Side-chain substitutions in a nanobody designed against SecD

The target was the preprotein translocase subunit SecD from Pseudomonadota, represented by a sequence that may cover only one domain: MRAEQLLPDDQDRLDAGDTTIRKGTVGAFLINARVLTDPHASTDERARAEADVLDALPALRALGLFDVLDVRDRALRAWLDAH

The starting binder was a 125-residue nanobody (VHH): EVQLVESGGGVVQPGGSLRLSCAASGFTLGKGSMYWYRQAAGIERELIAYIDIMGNINYVDSVKGRFTISRDNSENTMYLQMNSLRAEDTGLYYCARPAPRGERRGPGFDGLYHWGQGTLVTVSS

All structures and binding outcomes described here were computed, and none was measured. Residues are numbered sequentially along each chain, without an antibody numbering scheme.

The site was largely helical, combining charged target residues such as D44, E50 and D55 with hydrophobic ones such as L36, L76 and W79. In the starting binder's first complementarity-determining region (CDR1), K31 hydrogen-bonded to target W79 and H83, and S33 to target E50. In CDR2, I53 lay against target L36, E50 and W79, and M54 against target A75 and L76. CDR3 reached target D44, A47, R48 and D55, while binder Y35, L47 and Y50 gathered around target T43. Each candidate was built on, and compared with, the best design up to that point, termed the template.

(1) The paired CDR1 substitutions K31R and G32D were expected to reduce affinity greatly. In the template, the backbone of K31 hydrogen-bonded to target W79 and H83, and G32 only grazed target E50 and W79. The candidate could not be placed reliably on the target. An aspartate near target E50 might have been repelled, but the effects of the two substitutions could not be separated.

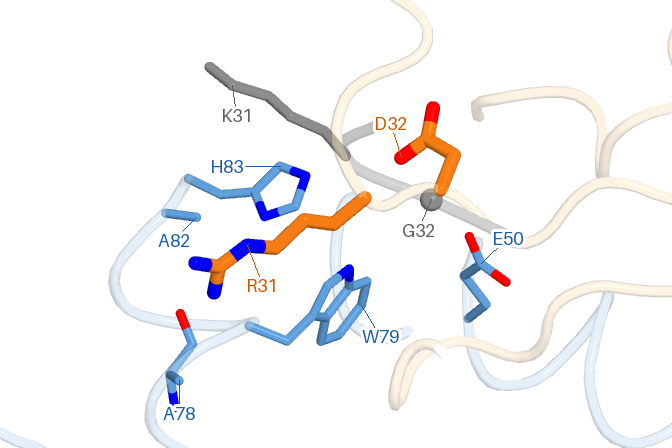
K31R and G32D are overlaid on the template's pose, with old side chains in gray, new ones in orange, and target residues including E50, W79 and H83 in blue. Here and below, any dashes link polar atoms that lie close in one sampled model; the description keeps to bonds found in a majority of the models.

(2) For P98L in CDR3, the predicted effect was negative. The proline had rested against target A47, and no dependable binding geometry emerged with leucine. Proline restricts the backbone, so its replacement may have altered the shape of the loop as well as the local fit.

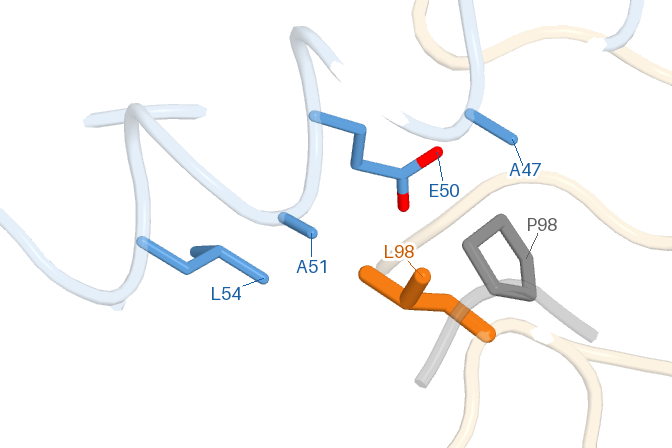
P98L is shown with target A47, E50, A51 and L54.

(3) S33N in CDR1 was computed to be strongly unfavorable. The serine had hydrogen-bonded to target E50 through both its backbone and its hydroxyl, whereas the candidate's position on the target was uncertain. Asparagine can also donate hydrogen bonds, which suggested that the serine's short reach mattered beyond its polarity.

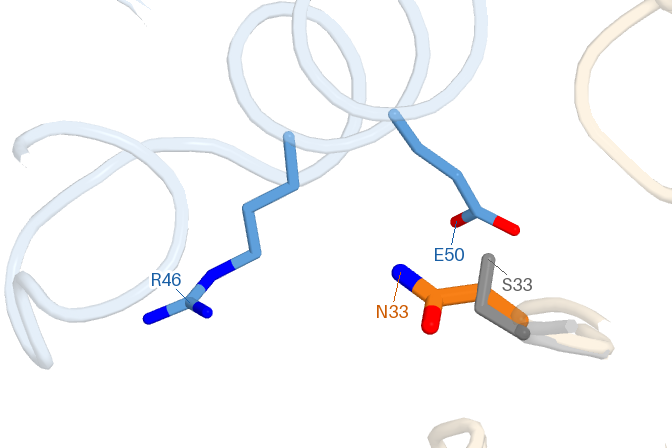
S33N is superimposed on the template's pose beside target R46 and E50.

(4) With M54F in CDR2, predicted binding was improved. Phenylalanine lay against target A75 and L76, just as methionine had. Since the partners were the same, the gain plausibly came from a broad, rigid ring covering this hydrophobic patch better than a flexible chain did. This candidate became the template.

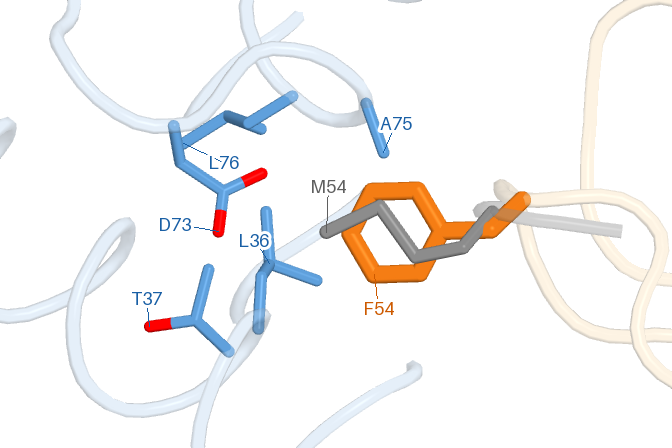
M54F is shown among target L36, T37, A75 and L76.

(5) R101L in CDR3 underperformed in silico by a wide margin. The arginine had lain against target D55 and hydrogen-bonded to it through the backbone; the leucine candidate yielded no trustworthy complex. Leucine retains the same backbone groups, so the loss may have reflected the removal of a positive charge beside an acidic part of the target.

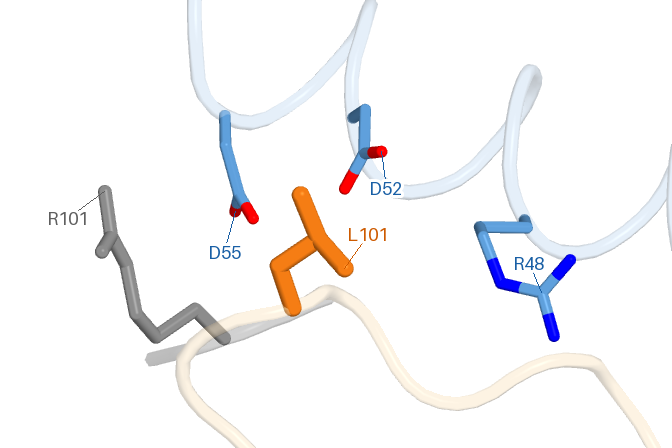
R101L is laid onto the template's pose near target R48, D52 and D55.

(6) Predicted binding was sharply reduced by P98Y. In the template, this CDR3 proline touched target A47 and E50, and with tyrosine the binding mode was left unresolved. Together with P98L, the result suggested that the position needed proline's compactness or its backbone constraint.

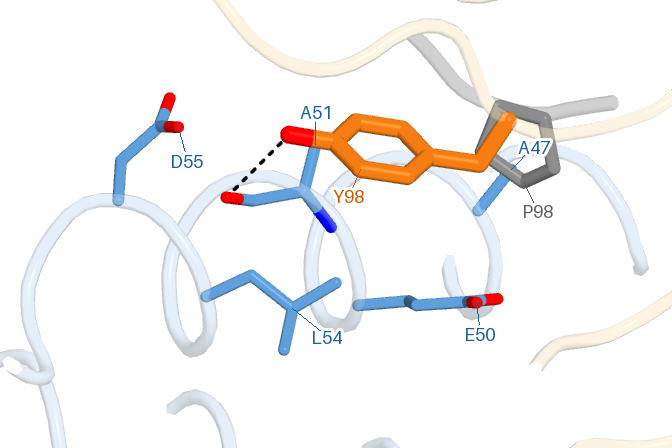
P98Y appears with target A47, E50, A51, L54 and D55.

(7) P100F in CDR3 was expected to reduce affinity. Proline had made only marginal contact with target A51, L54 and D55, whereas phenylalanine pressed against target E50, A51 and L54. Binder P98, however, lost its contact with target E50. The bulky ring may therefore have gained its own contacts at the expense of the surrounding loop's fit.

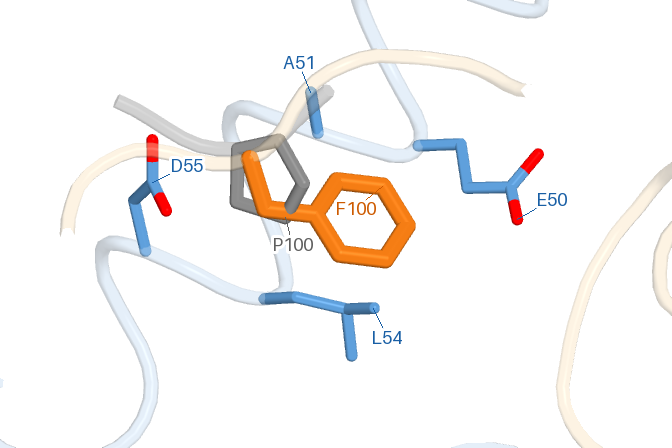
P100F is shown beside target E50, A51, L54 and D55.

(8) The combination of I53L in CDR2 and R104T in CDR3 was computed to be unfavorable. Leucine kept the isoleucine's contacts with target L36 and W79 but not that with E50. The arginine had brushed target A51 and D52, while threonine made no persistent contact. Either the altered branching at position 53 or the loss of a positive charge near target D52 could have been responsible.

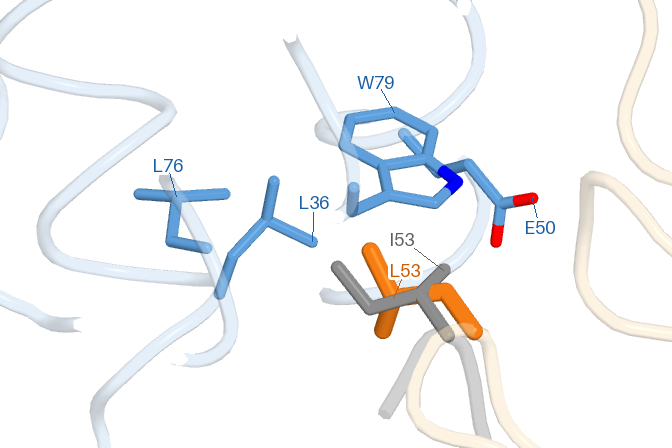
I53L is shown with target L36, E50, L76 and W79.

(9) The predicted effect of Y113L in CDR3 was strongly negative. Tyrosine had hydrogen-bonded to target D44 while resting on target A47, and the candidate could not be docked with any certainty. Leucine has neither the hydroxyl nor the ring, and one or both probably helped to secure this end of the interface.

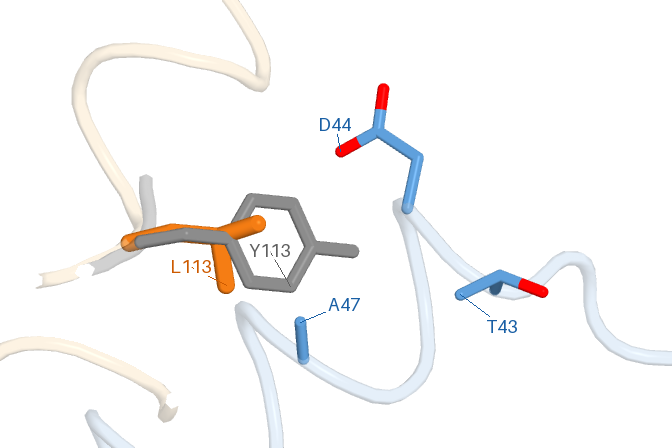
Y113L appears next to target T43, D44 and A47.

(10) G32R in CDR1, together with A99M in CDR3, was expected to enhance affinity. Where glycine had scarcely reached the target, arginine formed a salt bridge with target E50 and lay along target L54. Methionine, like the alanine before it, only skimmed target A51. Elsewhere, the backbone of binder G102 gained a hydrogen bond to target D55, and binder Y35 lost contact with target T43. The salt bridge offered a plausible explanation, although neither substitution was tested alone. Both were carried into the new template.

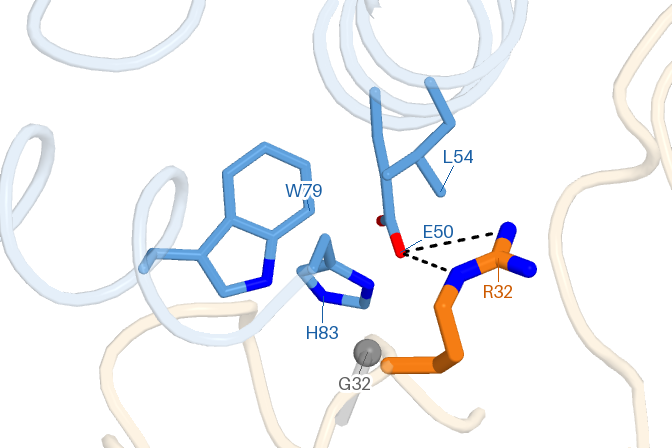
G32R is shown with target E50, L54, W79 and H83.

(11) R32K underperformed the template in silico. Lysine stayed against target L54 and hydrogen-bonded to target H83, but the salt bridge to target E50 disappeared. Hydrogen bonds from binder K31 to target A82 and H83, and from binder G102 to target D55, were also lost. Positive charge alone thus seemed insufficient, perhaps because pairing with target E50 depended on arginine's longer reach and planar guanidinium group.

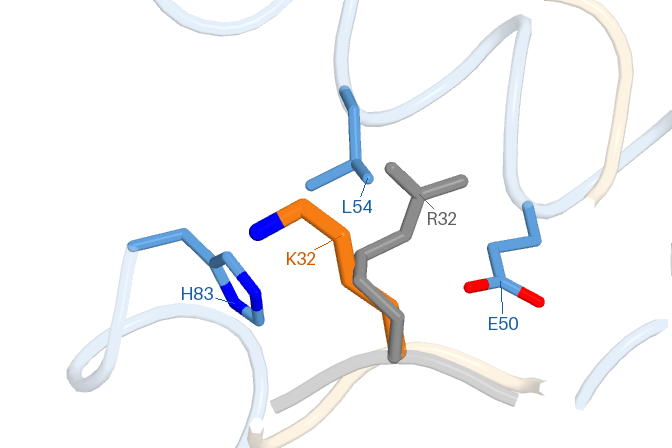
R32K is shown near target E50, L54 and H83.

(12) F54Y left predicted binding essentially unchanged. Tyrosine preserved the contacts with target A75 and L76 and added a hydrogen bond to the backbone of target L36. That bond may only have repaid the cost of removing water from the hydroxyl. The template kept phenylalanine.

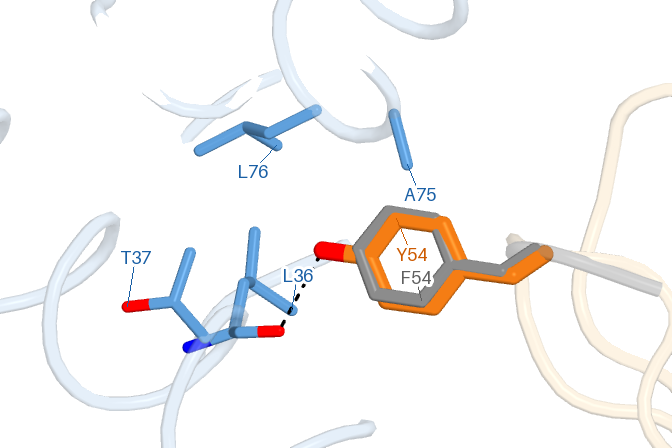
F54Y appears with target L36, T37, A75 and L76.

(13) P100L was computed to be favorable. In this template proline touched target L54, and leucine extended the contact to target A51. Binder Y35 regained its contact with target T43, while binder G102 lost its hydrogen bond to target D55. Leucine may have freed the loop from proline's constraint without bringing the bulk of phenylalanine. The candidate was adopted as the template.

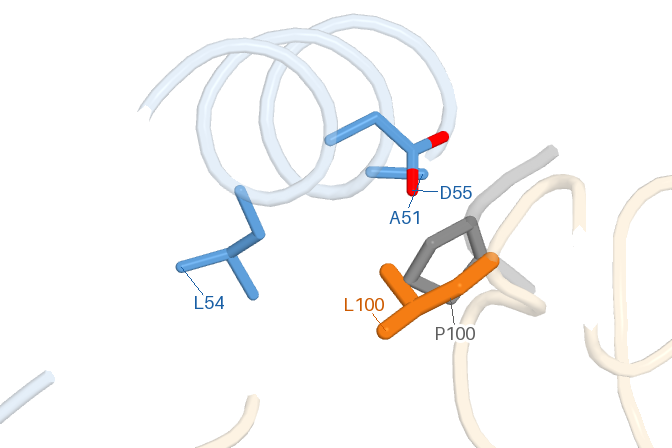
P100L is shown beside target A51, L54 and D55.

(14) When R32Y and I53L were introduced together, predicted binding was reduced. Tyrosine lay against target L54 and H83 but could not replace the salt bridge to target E50. Leucine retained the isoleucine's contacts with target L36, E50 and W79. The missing salt bridge was the more visible change, yet I53L had also been present in candidate 8 and could have contributed.

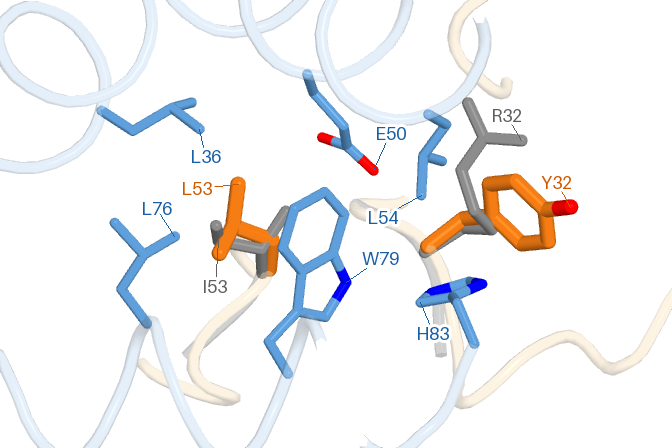
I53L and R32Y are shown with target L36, E50, L54, W79 and H83.

(15) F54V had a negative predicted effect. Valine still touched target A75 but no longer reached target L76. Considered alongside methionine and tyrosine at this position, the result suggested that the patch was best covered by an aromatic ring large enough to span both residues.

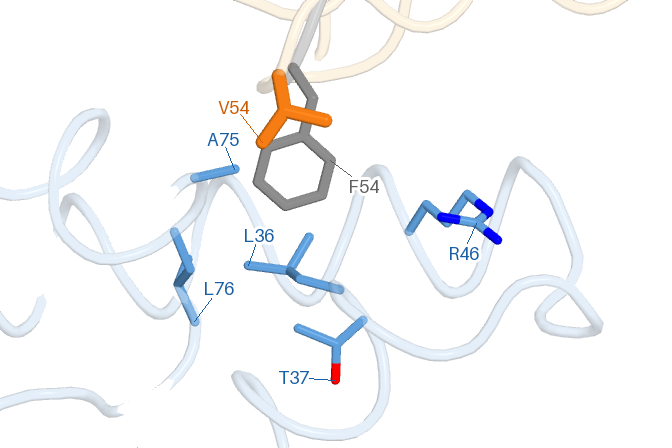
F54V appears among target L36, T37, A75 and L76.

(16) With L100G, predicted binding was about the same. Glycine gave up the leucine's packing against target A51 and L54 and only grazed target A51 and D55, so the contacts did not explain the outcome. The earlier benefit of P100L may have owed more to removing proline than to adding hydrophobic surface. Leucine was retained.

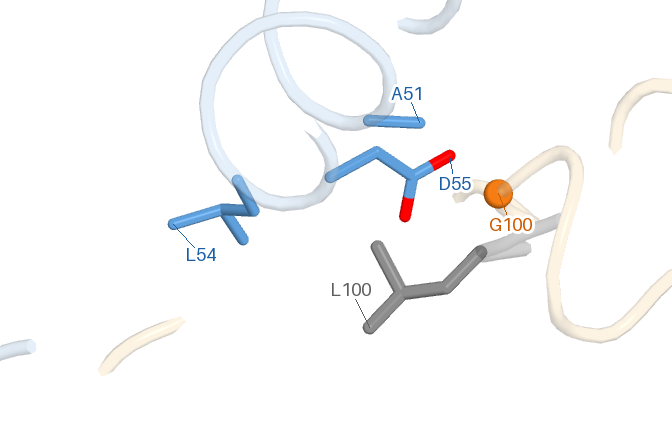
L100G is shown with target A51, L54 and D55.

The best design overall was candidate 13, which carried G32R, M54F, A99M and P100L. It far outperformed the starting nanobody in silico, and its interface was predicted with moderate confidence. Its sequence was: EVQLVESGGGVVQPGGSLRLSCAASGFTLGKRSMYWYRQAAGIERELIAYIDIFGNINYVDSVKGRFTISRDNSENTMYLQMNSLRAEDTGLYYCARPMLRGERRGPGFDGLYHWGQGTLVTVSS

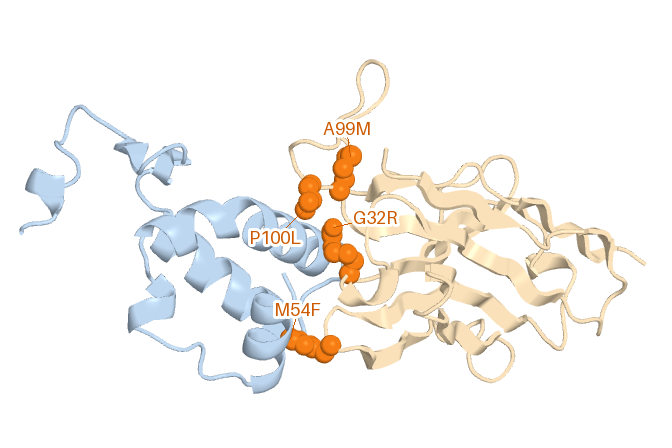
The final complex is shown with the target in pale blue, the binder in pale orange, and side chains that differ from the start as orange spheres.

Taken together, the predictions favored a binder that met the target's acidic residues with well-matched polar side chains: R32 and S33 for target E50, R101 for target D55, and Y113 for target D44. They also favored an aromatic ring, phenylalanine or tyrosine, at binder position 54 over target A75 and L76, and proline at position 98 against target A47 and E50. Binder position 100 accepted leucine or glycine about equally. Binder K31 and I53 contacted the region around target W79, and binder D52 formed a salt bridge with target R46, but their individual contributions were not isolated. In the binder, the predictions disfavored asparagine at 33, leucine at 101 or 113, lysine at 32, valine at 54, leucine or tyrosine at 98, and phenylalanine at 100. An added contact or a conserved charge was not in itself enough to improve predicted binding.